# A minibinder against an RCK C-terminal domain

The binder covered a largely hydrophobic face of its target, an RCK C-terminal domain-containing protein from Geobacteraceae. Several strands formed the floor of this surface, bordered by short helices, the N-terminal tail and a proline-rich loop.

Target sequence: MPVNANILMNILENKESIFLSEGMHVFRYPVPAAMVGRTIAAAGIRSLTGSTVIAFEVIGKKEPTVLPAPDAVLAQGMTLIMIGSPEQEARCRELLRQ

Starting binder, 70 residues: MFEEAMEVLRRLIRSGANPRVMAGLLELLDSNLGAQIREAREEGDEEAARRLEEHHRELGELREEAAARA

Here is the predicted structure of the unmutated complex.
């Protein structure tokens, strides 16, 4: 049974992560307060966690913005869609405690 | 950012990551990129539209590679 885009988004909304391969998941990551106001590039998410941003969602907007430009500004209520290992995902969650 | 994301996606495709989920993920990216291109054109931002169109072509090539491996 193929997984289409609608099914994928429903799964991501109801789960923290989706298995892609051993050691690689797709997951949702709420923007930490400390990163609000920075660009995606300036936040340094990849250097801090090793995870790769592939899209983001904004409260009140129905569709995600995919493959965003590095100068997109991180905002309150934004959730990133990311690819990374379980360890990288755990690092992202540690940053949320700020 | 686009280059980093494409690198990860290519690696997953070529390593045989869950192909049904990968197809859904690539479809999500493709459809929303198309909407972003339309939005850029409506705003008159021709530079953004051209850049997004190039990204859209690269994603399409990856989708074809993914389909061929499935």
């Amino acid at each position: 049974m193929p997984v289409n885009a609608n099914i994928l988004m429903n799964i991501l909304e109801n789960k923290e992560s989706i298995f892609l391969s051993e050691g690689m998941h797709v997951f949702r990551y709420p923007v930490p307060a400390a990163m609000v106001g920075r660009t995606i590039a300036a936040a340094g998410i990849r250097s801090l966690t090793g995870s790769t941003v592939i899209a983001f969602e904004v409260i009140g907007k129905k569709e995600p913005t995919v493959l965003p430009a590095p100068d997109a500004v991180l905002a309150q209520g934004m959730t990133l869609i990311m690819i990374g290992s379980p360890e990288q995902e755990a690092r992202c969650r540690e940053l949320l405690r700020q | 950012m686009f280059e980093e994301a494409m690198e990860v996606l290519r690696r997953l495709i070529r390593s045989g990551a869950n192909p049904r989920v990968m197809a859904g993920l690539l479809e999500l990216l493709d459809s929303n990129l198309g909407a972003q291109i339309r939005e850029a054109r409506e705003e008159g931002d021709e530079e953004a539209a051209r850049r997004l169109e190039e990204h859209h072509r690269e994603l399409g090539e990856l989708r074809e590679e993914a389909a061929a491996r499935a």

All structures and binding changes here came from computation, and none was measured. Each mutant was compared with the working design, the best one so far. Substitutions are always in the binder, and target residues are labelled as such.

## Helix 2 and the proline-rich loop

The first mutant was Q36→E, in helix 2, where the glutamine hydrogen-bonded to the backbone of target V66. Predicted affinity decreased. Glutamate retained a hydrogen bond there and lay against target T65, while binder M1 lost target V53. A charge may suit this backbone site less well than a neutral amide.

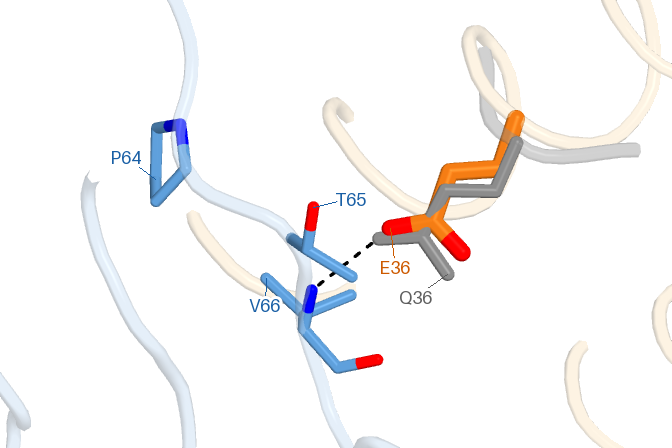
Q36→E near target P64, T65 and V66, with the old side chain gray, the new one orange and target residues blue. The close-ups each come from a single predicted structure, whose polar contacts are dashed; a bond that most other predictions lack is treated as absent in the text.

L28→W and A35→Q were tried together in helix 2. L28 rested on target A5 and M9, whereas A35 had no lasting contact. Computed binding went up, and this became the working design. W28 kept both partners and added target A55, P64, V66 and I81; Q35 reached target E63. The broad indole plausibly filled a hydrophobic hollow, outweighing a few contacts lost elsewhere, though neither substitution was tested alone.

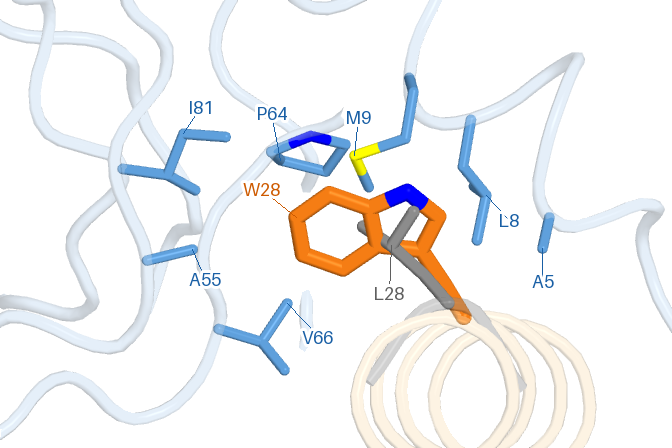
L28→W among target A5, L8, M9, A55, P64, V66 and I81.

N32→G removed a side chain that lay against target P64 and V66. Predicted affinity was essentially unchanged, so N32 stayed. Glycine only grazed target V66, but binder L33 gained target L67, perhaps compensating.

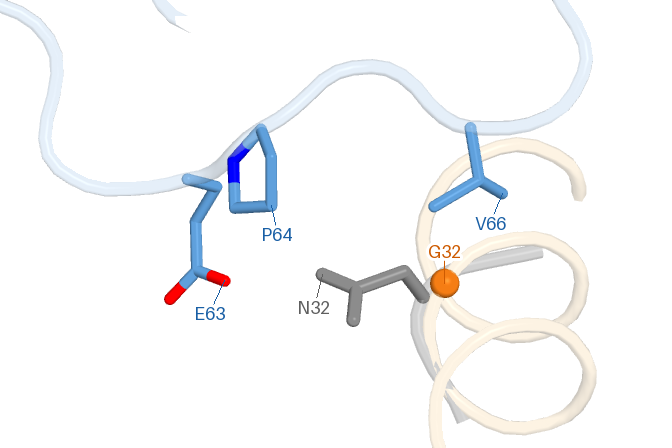
N32→G beside target E63, P64 and V66.

## Helix 1 and the connecting loop

E7→D shortened a helix 1 side chain that just brushed target R46. Computed binding held level, and E7 was retained. Aspartate made no steady contact, suggesting that this position contributed little.

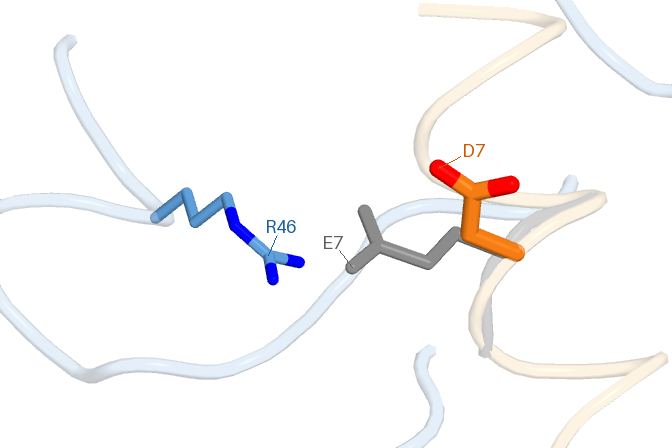
E7→D near target R46.

N18→Y altered the loop between the helices, where N18 formed a backbone-to-backbone hydrogen bond with target L20. The mutant was predicted to bind more weakly. Tyrosine lay on target L20 and S21, and neighbouring residues gained contacts, but the backbone bond disappeared. The added packing apparently could not replace it.

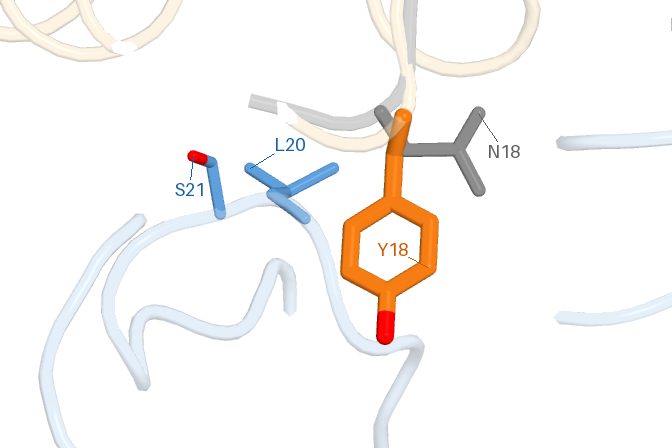
N18→Y beside target L20 and S21.

## Around the rim and floor of the site

One mutant combined E4→K with Q36→I. E4, in helix 1, formed a salt bridge with target R46, while Q36 touched target T65 and bonded to the backbone of target V66. Predicted affinity decreased sharply, and no reliable binding arrangement emerged. Lysine would face a like charge and isoleucine has no side-chain hydrogen-bonding group, so either could have been responsible.

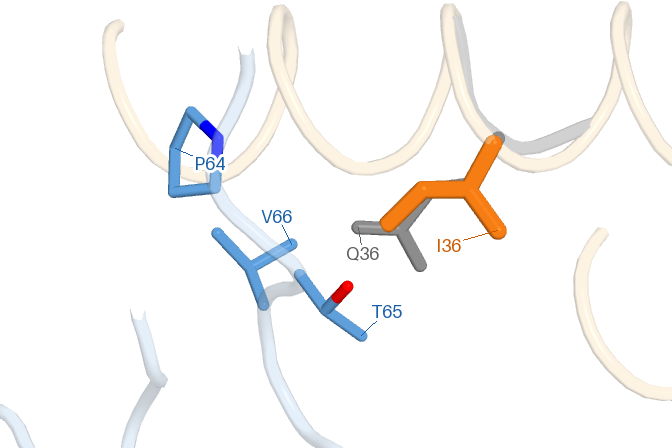
Q36→I overlaid on the working design's pose, with target P64, T65 and V66.

A17→W and G24→F enlarged two small residues. A17, in the connecting loop, skimmed target L20 and S21; G24, in helix 2, lay close to target V3, A5 and L8. Computed binding fell steeply, leaving the binder's placement uncertain. Crowding was a plausible cause, particularly where helix 2 passed close to the target, but the two effects could not be separated.

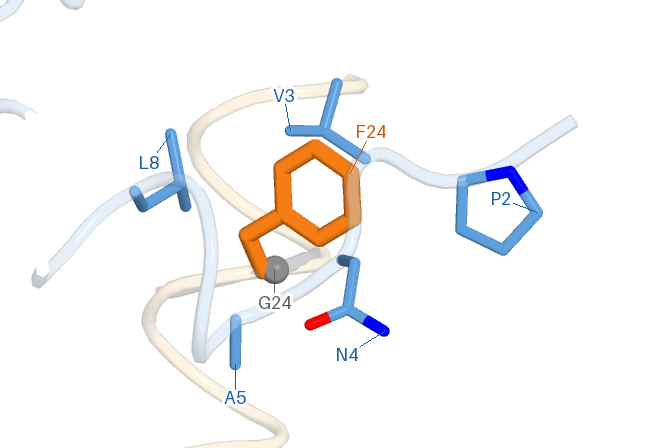
G24→F overlaid on the working design's pose, with target P2, V3, N4, A5 and L8.

L12→E put a charge in helix 1 where leucine touched target M24 and I83. Predicted affinity hardly moved, and leucine stayed. Glutamate still met target M24 and hydrogen-bonded to target S21, while binder L9 took up target I83. These replacements may have balanced the loss.

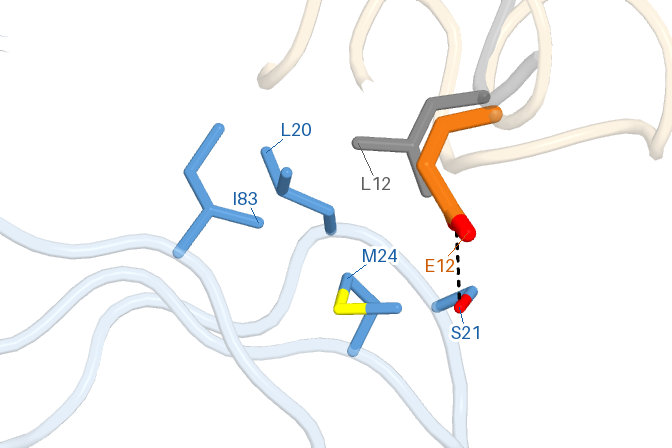
L12→E among target L20, S21, M24 and I83.

## Along helix 2

N32→Y placed a ring where asparagine met target P64 and V66. The result was expected to be a weaker binder. Tyrosine added target E63, but binder L25 lost target L20 and binder L33 lost target V66. Its bulk may have disturbed the seating of the helix.

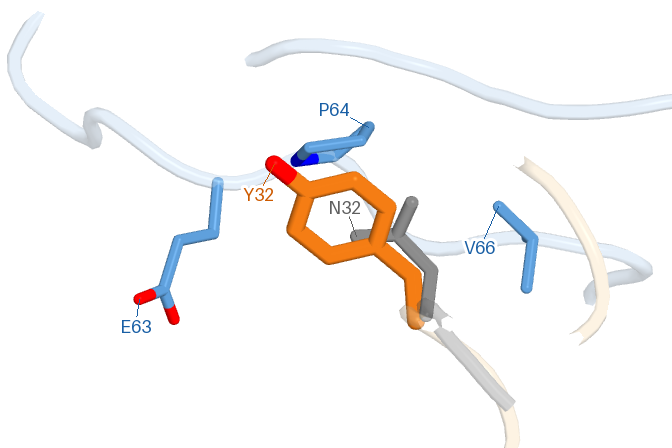
N32→Y against target E63, P64 and V66.

L25→H came with Q35→I. L25 rested on target L20 in the hydrophobic floor, and Q35 on target E63. Computed binding dropped heavily, and the complex could not be modelled with confidence. Burying a polar histidine was a likely cost, though isoleucine beside an acidic residue may also have contributed.

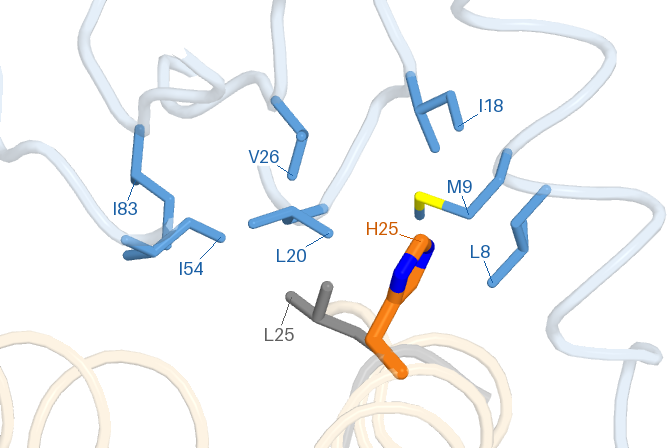
L25→H overlaid on the working design's pose, with target L8, M9, I18, L20, V26, I54 and I83.

N32→V and Q35→Y changed the residues touching target P64 and V66, and target E63, respectively. Predicted affinity went down. Both new side chains kept those partners, so the local contacts offered no clear explanation.

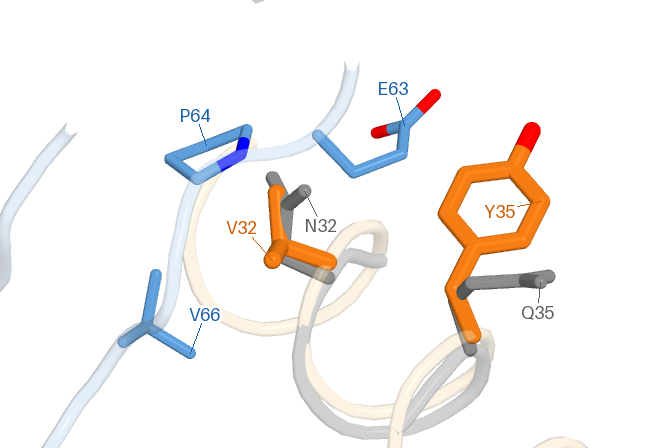
N32→V and Q35→Y beside target E63, P64 and V66.

Q35→W replaced the glutamine on target E63 with a large aromatic. The mutant was predicted to bind about as well, and was not adopted. Tryptophan touched that same residue alone, so the extra surface apparently bought nothing.

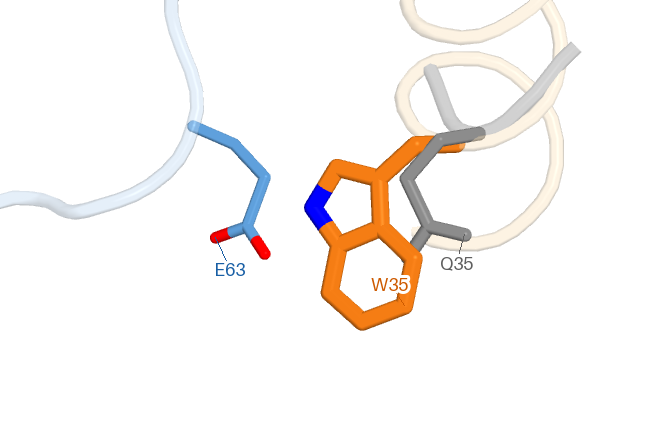
Q35→W beside target E63.

Q35→R gave the same neighbour of target E63 a positive charge. This mutant was predicted to bind more tightly and became the working design. Arginine formed a salt bridge with target E63 and a hydrogen bond to the backbone of target P64, while binder L25 regained target L8. Since tryptophan had not helped, charge and hydrogen bonding probably mattered more than size.

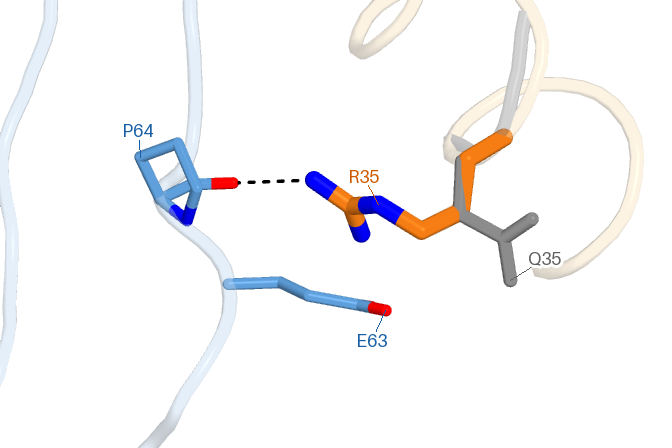
Q35→R with target E63 and P64.

## Across both helices

L9→W was paired with Q36→I. L9, in helix 1, made glancing contact with target I83; Q36 met target T65 and the backbone of target V66. A much weaker binder was expected, and no dependable model of the complex resulted. Both mutants containing I36 had fared this way, casting suspicion on the lost amide, although tryptophan could also have crowded the interface.

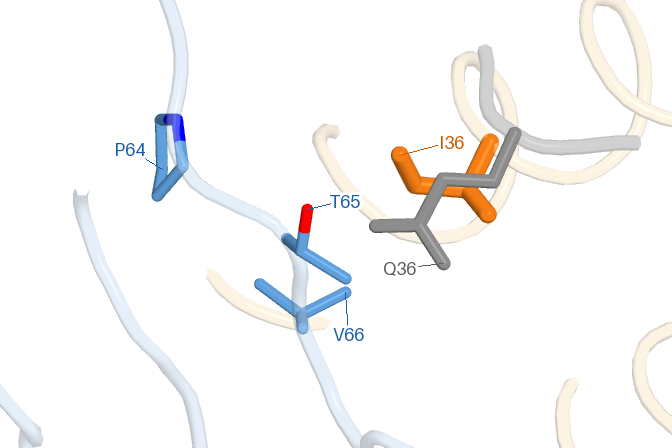
Q36→I near target P64, T65 and V66.

R20→E and V21→R changed the start of helix 2. R20 lay along target M1 and P2 and hydrogen-bonded to the backbones of target M1 and V3. V21 lightly touched target V3, L8 and I18 through L20. Computed binding went down. E20 had no persistent partner, while R21 met target I18 and bonded to the backbone of target F19. Releasing the target's tail or bringing charge onto the hydrophobic floor could each explain the decline.

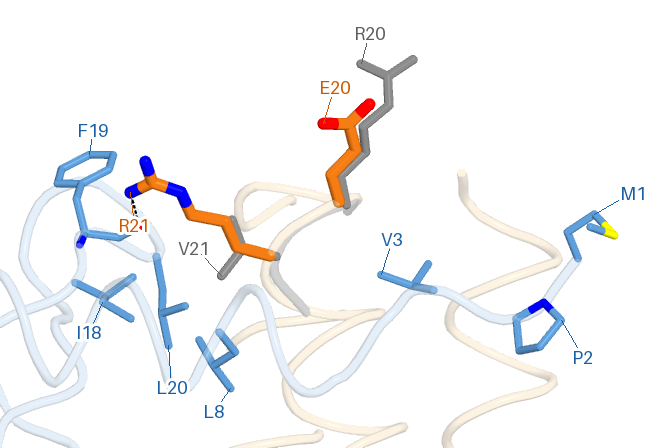
R20→E and V21→R near target M1, P2, V3, L8, I18, F19 and L20.

A17→Y was also combined with R20→E, replacing the alanine near target L20 and S21 and the arginine holding the target's tail. Predicted affinity decreased. Y17 reached target F19, S21 and E22, and E20 touched target P2 and V3 without arginine's hydrogen bonds. Binder N18 also traded its backbone-to-backbone bond with target L20 for a different hydrogen bond. Either disruption may have mattered.

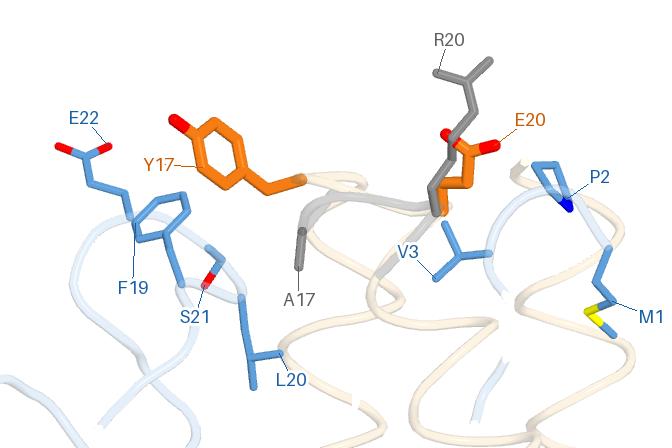
A17→Y and R20→E near target M1, P2, V3 and F19 through E22.

V8→I accompanied R35→N. V8, in helix 1, sat on target T52 and I83, while R35 bound target E63 and the backbone of target P64. The pair was predicted to bind more weakly. I8 added target M24, but N35 scarcely reached target E63, and binder L25 shifted from target L8 and L20 to I54. The lost salt bridge was a likely cause, though isoleucine's share remained unknown.

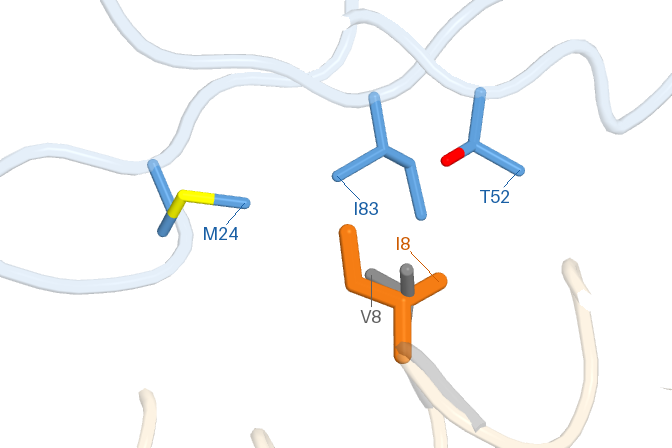
V8→I against target M24, T52 and I83.

## The connecting loop and its neighbours

A17→I put a branched side chain where alanine grazed target L20 and S21. Computed binding declined. Isoleucine settled on target S21, but binder N18 again exchanged its backbone-to-backbone bond, and binder R20 let go of target M1. A hydrophobic branch at this polar edge may have displaced the loop without adequate return.

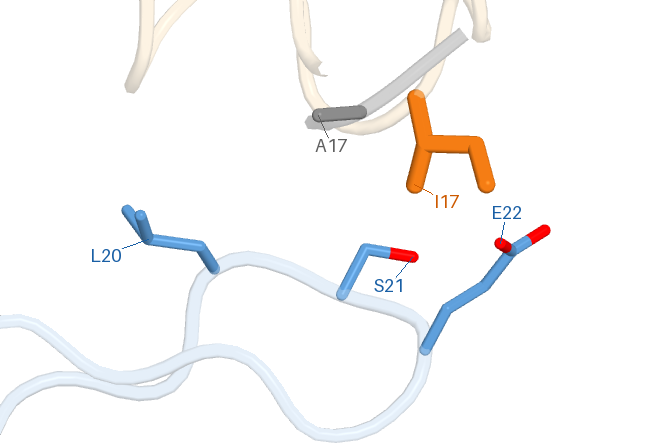
A17→I beside target L20, S21 and E22.

E7→Q and A17→Q changed two marginal contacts, with target R46 and with target L20 and S21, respectively. Predicted affinity stayed about the same, and neither was kept. Q7 had no steady partner, while Q17 hydrogen-bonded to target S21 and the backbone of target E22. Those bonds may have offset the loss of binder N18's backbone bond.

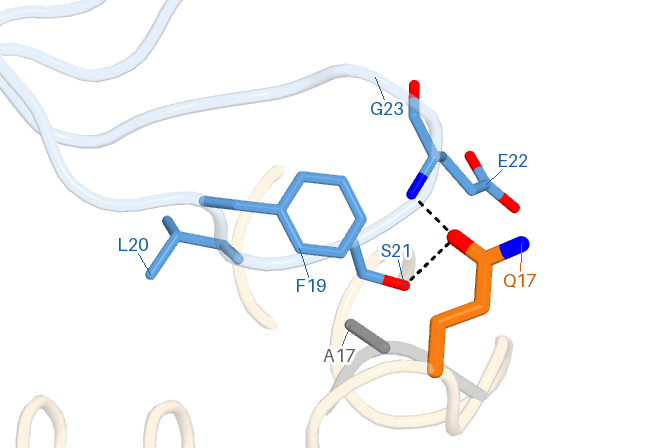
A17→Q near target F19, L20, S21, E22 and G23.

## What the target wants from a binder

The best design carried L28→W, A35→Q and then Q35→R. It had a confidently modelled interface and was predicted to bind far more tightly than the starting binder.

Final binder: MFEEAMEVLRRLIRSGANPRVMAGLLEWLDSNLGRQIREAREEGDEEAARRLEEHHRELGELREEAAARA

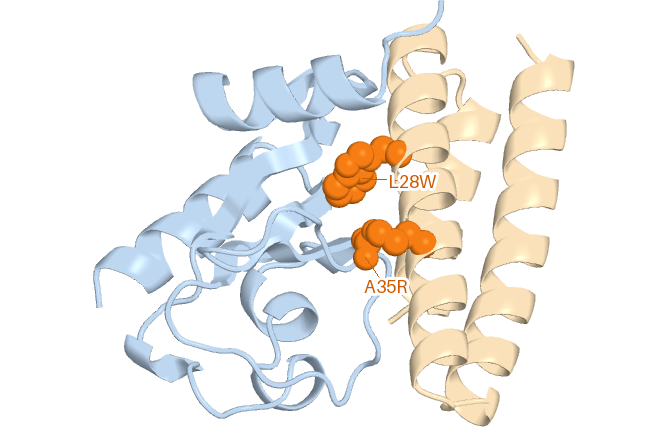
The final complex, with the target pale blue, the binder pale orange and the side chains that differ from the start as orange spheres.

The predictions favored a hydrophobic centre, with a large aromatic at binder position 28 reaching from target A5 and M9 to V66 and I81, supported by binder V8, M22, L25 and L29. At the rim, they favored arginine at binder position 35 opposite target E63, and a neutral amide at 36 beside the backbone of target V66. Binder E4 against target R46 and binder R20 along the target's tail also looked worth keeping, although both were changed only in pairs. Binder positions 7 and 12 tolerated the polar replacements tried.

The predictions argued against tyrosine at binder position 18 or 32, isoleucine at 17 and glutamate at 36. Less certainly, they discouraged bulk at 24, a polar residue at 25 and isoleucine at 36. Extra packing generally failed to pay when it cost an existing backbone hydrogen bond or salt bridge.